The target is a holin from Gammaproteobacteria.

Target sequence: MYLILLRFWLRRFTFTFAAAVMMLGYWNYTHYGFTQNVIINTWAWSLVAAVITSSLTTYLAYLRARKATRKAQEKSSPK

Starting minibinder sequence: PEEEIKKEIKEITIAIIAVVLEQFLTLLIFIYYYIKNGGDDGGLEEMFKIAIYSLTHLFIKTDEIMKKIDKLIEKINQ

Computed backbone of the complex, before any changes:
């Protein structure tokens, strides 16, 4: 379970960060031009979005998996 | 075999934390360039190069870590 959650989180973090960098980078570039502020703003918000989104989606996936696992464990004998 | 698996899980966890911290350090480096140059866009090309390198490195490390996780899950399921 732990390894599956780590894999899920990492994949979503990387995709979300890359997607956010591309989308916010394009949006900031078209509105403010290519400046140091644009790079900093884009990177900062992309990092925050990736951490929050990946953590939230992983937590929701964990809750769904725990619900299914608990039902399976209730059918299995203890030990 | 169980001690080796536990060690690998710990290494993977540390690697993931390191990747996230690297992105935060990259942000700190960008702020350093901004402050050092007084917001004058001095070092803008360098910041862009660092941004591309950091993103490329993130993809490479992510793929490497995911492969390690998949391999370890396979080993556990044997």
């Amino acid at each position: 379970m732990y390894l599956i959650l780590l894999r899920f989180w990492l994949r979503r973090f990387t995709f979300t960060f890359a997607a956010a960098v591309m989308m916010l980078g394009y949006w900031n570039y078209t509105h403010y031009g290519f400046t140091q502020n644009v790079i900093i703003n884009t990177w900062a918000w992309s990092l925050v979005a990736a951490v929050i989104t990946s953590s939230l989606t992983t937590y929701l996936a964990y809750l769904r998996a725990r619900k299914a696992t608990r039902k399976a464990q209730e059918k299995s004998s203890p030990k | 075999p169980e001690e080796e698996i536990k060690k690998e899980i710990k290494e993977i966890t540390i690697a993931i934390i390191a990747v996230v911290l690297e992105q935060f350090l990259t942000l700190l480096i960008f702020i350093y360039y901004y402050i050092k140059n007084g917001g004058d866009d001095g070092g803008l090309e360098e910041m862009f190069k660092i941004a591309i390198y950091s993103l490329t490195h993130l993809f490479i490390k992510t793929d490497e870590i995911m492969k390690k996780i998949d391999k370890l899950i396979e080993k556990i399921n044997q």

All structures and binding changes described here are computed, not measured.

Q: In the starting binder, Y34 rests on target Q36 and I40, I73 on target L3, and I76 just grazes L3. How does Y34E+I73M+I76E affect recognition of the target?

A: Predicted recognition is essentially the same, so the start remains the running best. E34 holds only target I40, while M73 reaches I4 as well as L3. These changes may be minor or may cancel out.

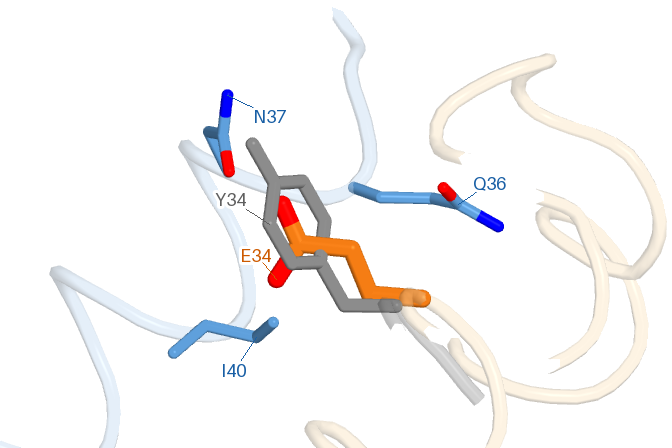
Y34E near target Q36, N37 and I40, with the old side chain gray, the new one orange and target residues blue. Throughout, dashed lines are the polar contacts of just the one model drawn; only those that persist from model to model count as bonds in the text.

Q: Binder N37 and G39 brush target Q36, F59 covers target T14 and A18, and I65 meets target L10. What is your call on N37P+G39H+F59R+I65V: keep, cut or indifferent?

A: Indifferent; modelled binding is flat, and the running best stays. R59 only skims target T14 and P37 loses touch, while V65 still meets target L10. The ring at binder position 59 appears dispensable here.

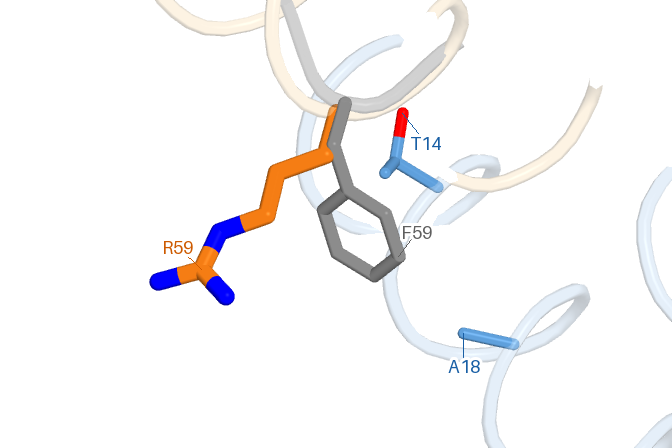
F59R beside target T14 and A18.

Q: Binder G43 grazes target Q36, L44 lies against target F34, T35, Q36 and I39, E45 has no steady partner, and A51 meets target W43. Which binds more tightly, G43A+L44K+E45Y+A51V or the running best?

A: The variant does, by prediction, and becomes the running best. The A43 and K44 backbones hydrogen-bond to target Q36, and K44 also bonds to the backbone of target F34. Y45 rests against F34, and V51 stays on W43. A better grip around this target loop plausibly helps, though no mutation is isolated.

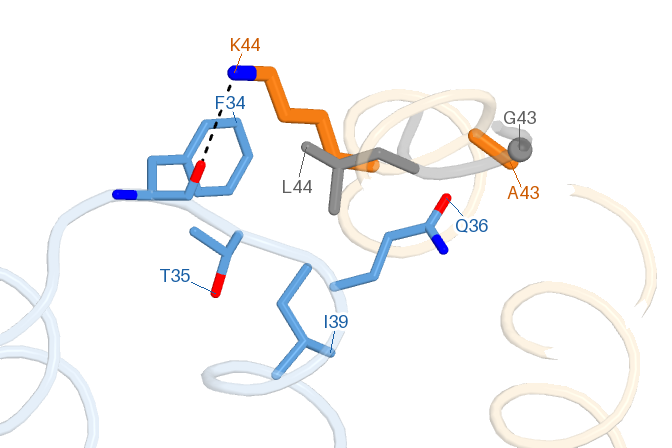
L44K and G43A with target F34, T35, Q36 and I39.

Q: Binder Y34 now leans on target I40, and G42 scarcely reaches target Q36. What does Y34T+G42S do to recognition?

A: Predicted recognition improves, and both mutations are carried forward. T34 keeps target I40 and hydrogen-bonds to Q36, as does the S42 backbone. Binder I31 also settles onto I40. Together, these small polar residues seem to suit the surroundings of the target's glutamine.

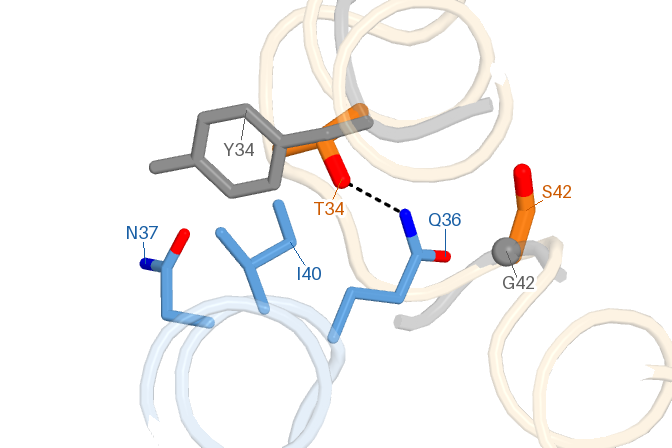
Y34T and G42S near target Q36, N37 and I40.

Q: Neither K61 nor D63 of the binder steadily touches the target. Is K61A+D63Y one to keep, one to cut, or indifferent?

A: Indifferent; computed binding is flat, and neither mutation is adopted. A61 and Y63 also lack steady partners, which probably explains why.

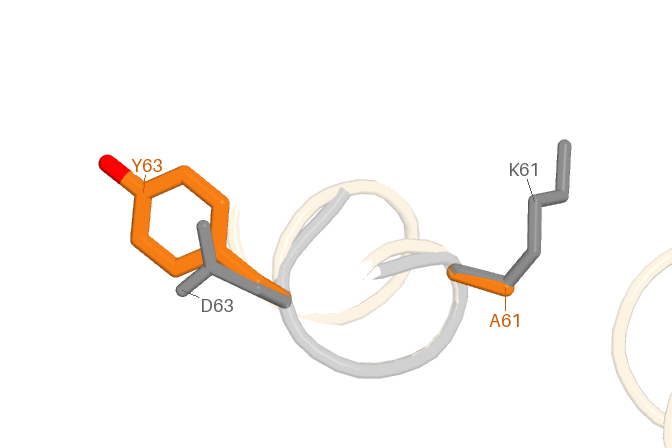
K61A and D63Y, with no target residue close enough to draw.

Q: Binder F30 sits on target I39 and W43, F48 on target F34, and I69 on target L3, L6 and R7. Does F30E+F48Y+I69A or the running best bind more tightly?

A: The running best is predicted to. E30 and Y48 retain their partners, but A69 no longer reaches the target. Losing that packing and putting a charge against hydrophobic side chains are both plausible costs.

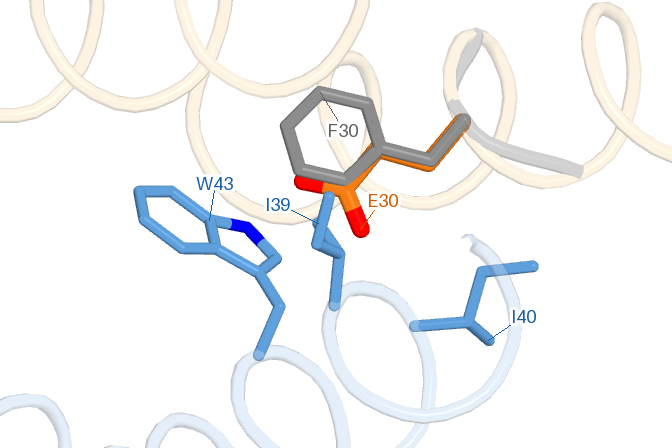
F30E beside target I39, I40 and W43.

Q: Binder L27 contacts target I40, W43 and A44, while D41 touches target T35 and bonds to the Q36 backbone. F59 covers target T14 and A18, and M66 target R7 and R11. How does recognition respond to L27F+D41Q+F59Y+M66V?

A: Predicted recognition suffers badly, and the step is discarded. F27 keeps only target W43 and Y59 only T14, although Q41 and V66 retain their partners. Farther off, binder I9 and T13 lose target Y2. A bulky ring at position 27 may shift how the helix sits.

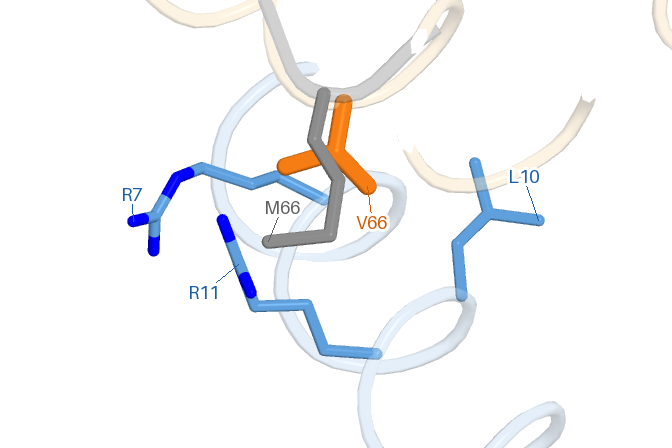
M66V with target R7, L10 and R11.

Q: Binder F30 presses on target I39 and W43, and L58 on target T14 and F17. Keep, cut or indifferent for F30S+L58V?

A: Cut; modelled binding is much weaker. S30 merely brushes target I40 and W43, V58 keeps only F17, and binder Q23 loses its backbone hydrogen bond with W43. Both smaller side chains probably leave hydrophobic surface poorly covered.

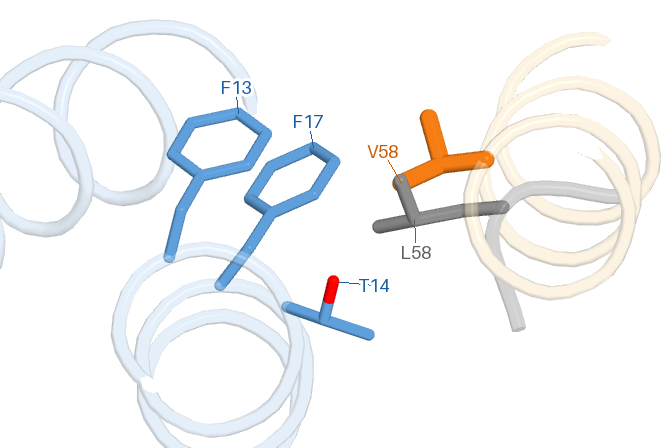
L58V near target F13, T14 and F17.

Q: Binder L27 meets target I40, W43 and A44; L55, target F17 and W43; L58, target T14 and F17; and I65, target L10. Compare L27I+L55A+L58V+I65V with the running best: which binds more tightly?

A: The running best, by a wide predicted margin. I27 trades target I40 for L47, A55 loses F17, and V58 has no steady contact. V65 keeps target L10 and appeared in an earlier neutral step, so altered packing at the other positions is the likelier cause.

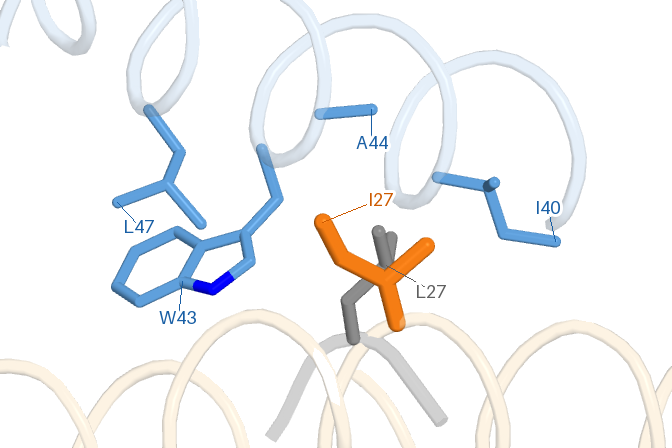
L27I among target I40, W43, A44 and L47.

Q: Binder T13 hydrogen-bonds to target Y2, I16 nestles among target L6, W9 and L10, F24 grazes target L47, and I65 touches L10. What is the effect of T13K+I16L+F24D+I65M on recognition?

A: Predicted recognition suffers severely, and the running best stands. The variant cannot be placed reliably on the target, so its contacts are unknown. New charges near a largely hydrophobic surface are one possible cause.

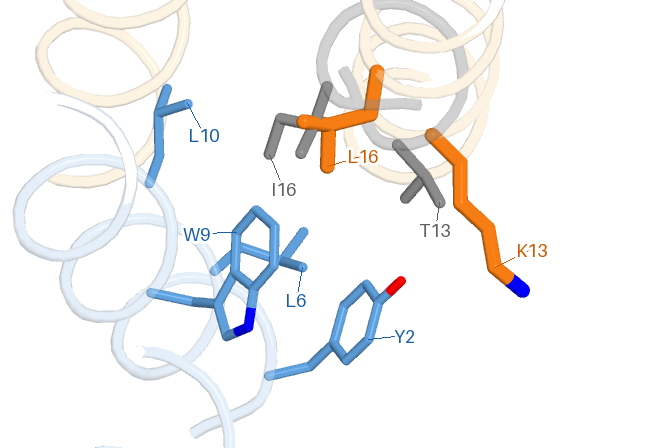
I16L and T13K, laid onto the earlier design's pose, near target Y2, L6, W9 and L10.

Q: Binder D41 touches target T35 and bonds to the Q36 backbone, T62 meets target L10 and bonds to T14, and I69 contacts target L3, L6 and R7. What is the call on D41Y+T62N+I69M: keep, cut or indifferent?

A: Cut; computed binding falls sharply. N62 preserves its contacts, but Y41 leaves the target, binder S42 loses its bond to Q36, and M69 misses target L3. Loosening both ends of the interface may account for the drop.

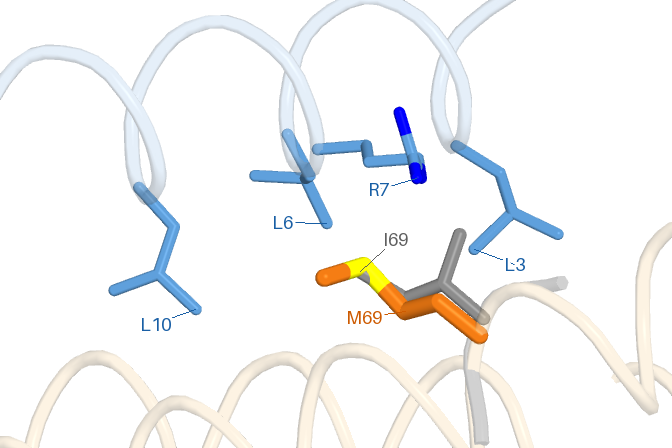
I69M with target L3, L6, R7 and L10.

Q: Binder I16 lies against target L6, W9 and L10, M47 against target Q36 and I39, and I69 against target L3, L6 and R7. Which holds the target more tightly, I16K+M47E+I69P or the running best?

A: The running best is expected to, by far. No dependable bound arrangement emerges for the variant. Charges at hydrophobic positions could be responsible, as could a proline disrupting the binder's second helix.

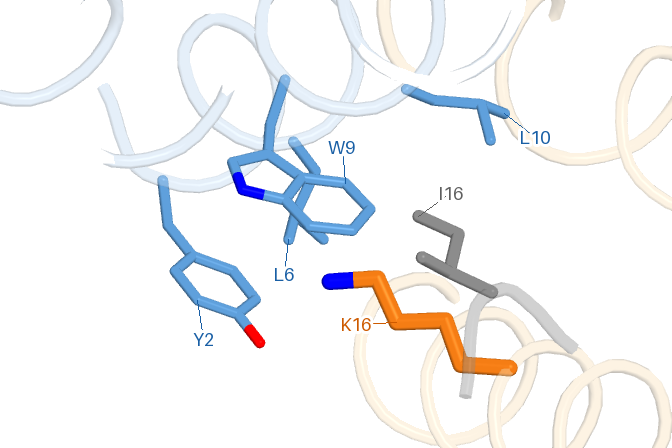
I16K, laid onto the earlier design's pose, near target Y2, L6, W9 and L10.

Q: Binder M66 runs alongside target R7 and R11, and I69 touches target L3, L6 and R7. How well does the binder recognise the target after M66Y+I69L?

A: Less well, by prediction, so the pair is dropped. Y66 hydrogen-bonds to the backbone of target L10 and R11, and L69 keeps its partners. However, binder positions 66 and 70 stop packing against R7, and L27 and L58 lose target I40 and T14 respectively. These losses may outweigh the new bonds.

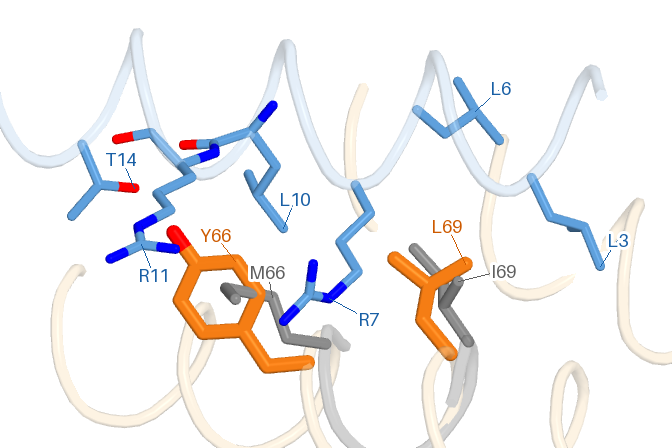
M66Y and I69L with target L3, L6, R7, L10, R11 and T14.

Q: Binder T13 bonds to target Y2, L27 contacts target I40, W43 and A44, and Y33 skims target Q36. Keep, cut or indifferent for T13D+L27I+Y33Q?

A: Cut; predicted binding worsens. D13 still bonds to Y2 and Q33 stays marginal, but binder I27 and T34 both miss target I40. Isoleucine branches closer to the backbone than leucine and may fit less well here.

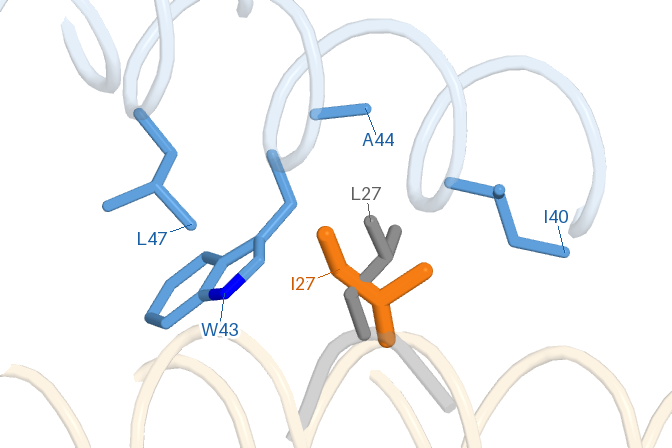
L27I beside target I40, W43, A44 and L47.

Q: Binder F24 brushes target L47, the S42 backbone bonds to target Q36, M47 meets target Q36 and I39, and S54 meets target W43. Is F24M+S42A+M47I+S54A or the running best the tighter binder?

A: The running best, by a large computed margin. A42 loses the Q36 bond, while the other new residues keep their partners. Binder Q23 also loses target F17, and I31 loses I40. These modest changes do not fully explain so large a drop.

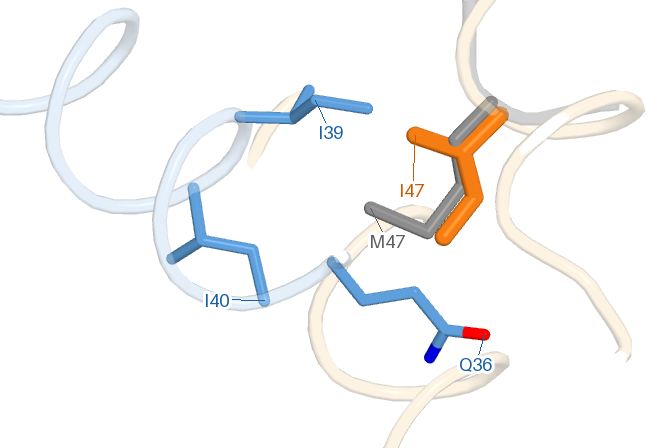
M47I near target Q36, I39 and I40.

Q: Binder P1, I60 and K61 make no lasting contact with the target. How does P1S+I60T+K61A affect recognition?

A: Predicted recognition improves, and this variant becomes the running best. None of the new residues steadily touches the target either, so the contacts do not explain the gain.

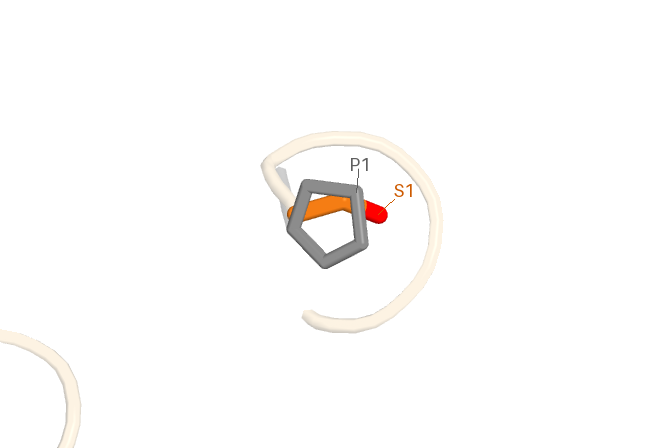
P1S, with no target residue close enough to draw.

Q: Binder L27 rests on target I40, W43 and A44, F30 on target I39 and W43, and F59 on target T14 and A18. Your call on L27I+F30L+F59L: keep, cut or indifferent?

A: Cut; modelled binding worsens greatly. I27 again loses target I40, L30 swaps I39 for I40, and L59 hardly reaches T14. Binder T34 also loses its bond to target Q36. Since position 59 tolerated an earlier change, positions 27 and 30 are the stronger suspects.

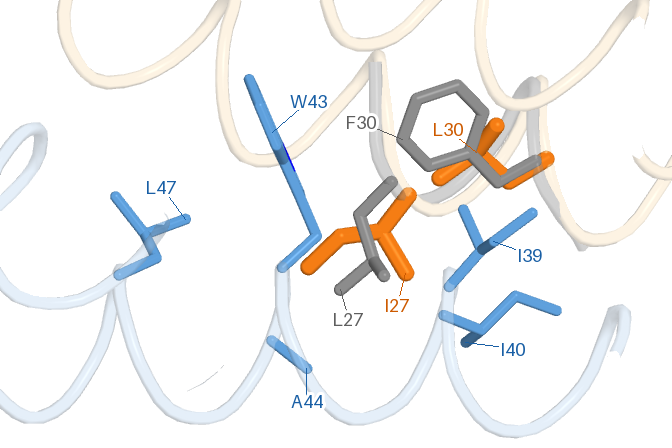
L27I and F30L with target I39, I40, W43, A44 and L47.

Q: Binder V20 touches target W9 and F13, I65 touches target L10, and D70 forms a salt bridge with target R7. Which binds more tightly, V20I+I65V+D70R or the running best?

A: The running best does, by prediction. I20 loses target F13, V65 keeps L10, and R70 parts from R7. Replacing a salt bridge with like charges probably hurts, and the lost aromatic contact may add to the cost.

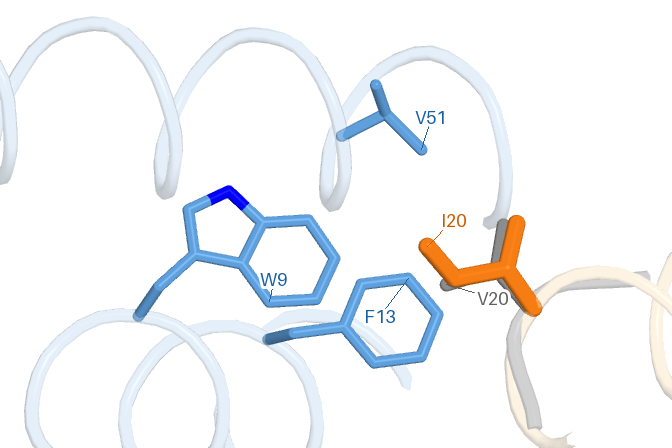
V20I beside target W9, F13 and V51.

The best design overall carries G43A+L44K+E45Y+A51V, Y34T+G42S and P1S+I60T+K61A, and is predicted to bind far better than the start.

Final sequence: SEEEIKKEIKEITIAIIAVVLEQFLTLLIFIYYTIKNGGDDSAKYEMFKIVIYSLTHLFTATDEIMKKIDKLIEKINQ

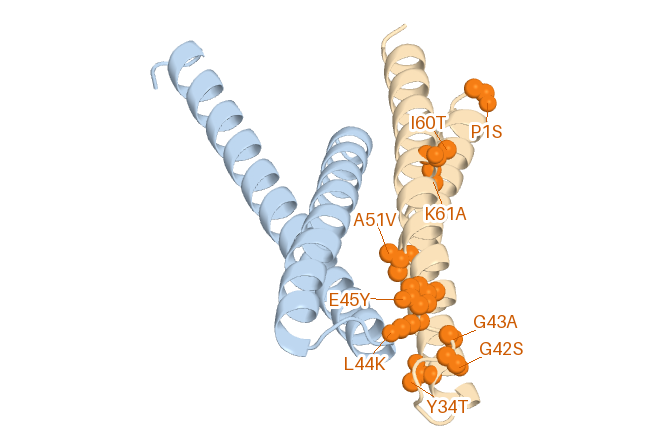
The final complex, with the target pale blue, the binder pale orange and side chains that differ from the start as orange spheres.

The predictions favor a binder that covers this target's hydrophobic helices with closely fitting nonpolar side chains, though grouped mutations make each position's role an inference. That means L27 and aromatic F30 around target I39, I40 and W43, and L55 and L58 against target F17. It also means I16 and V20 around target W9, and I69 against target L3, L6 and R7.

They also favor polar contacts at the ends of the interface. Small hydroxyl-bearing T34 and the binder stretch from D41 to K44 hydrogen-bond to target Q36, while K44 and aromatic Y45 hold target F34. At the other end, acidic D70 pairs with target R7.

The changes to avoid are charges at binder positions 16, 30 and 47, a positive charge at 70, smaller side chains at 30, 55, 58 and 69, and proline at 69. Even conservative replacements of L27 or I69 appear only in variants with weaker predicted binding.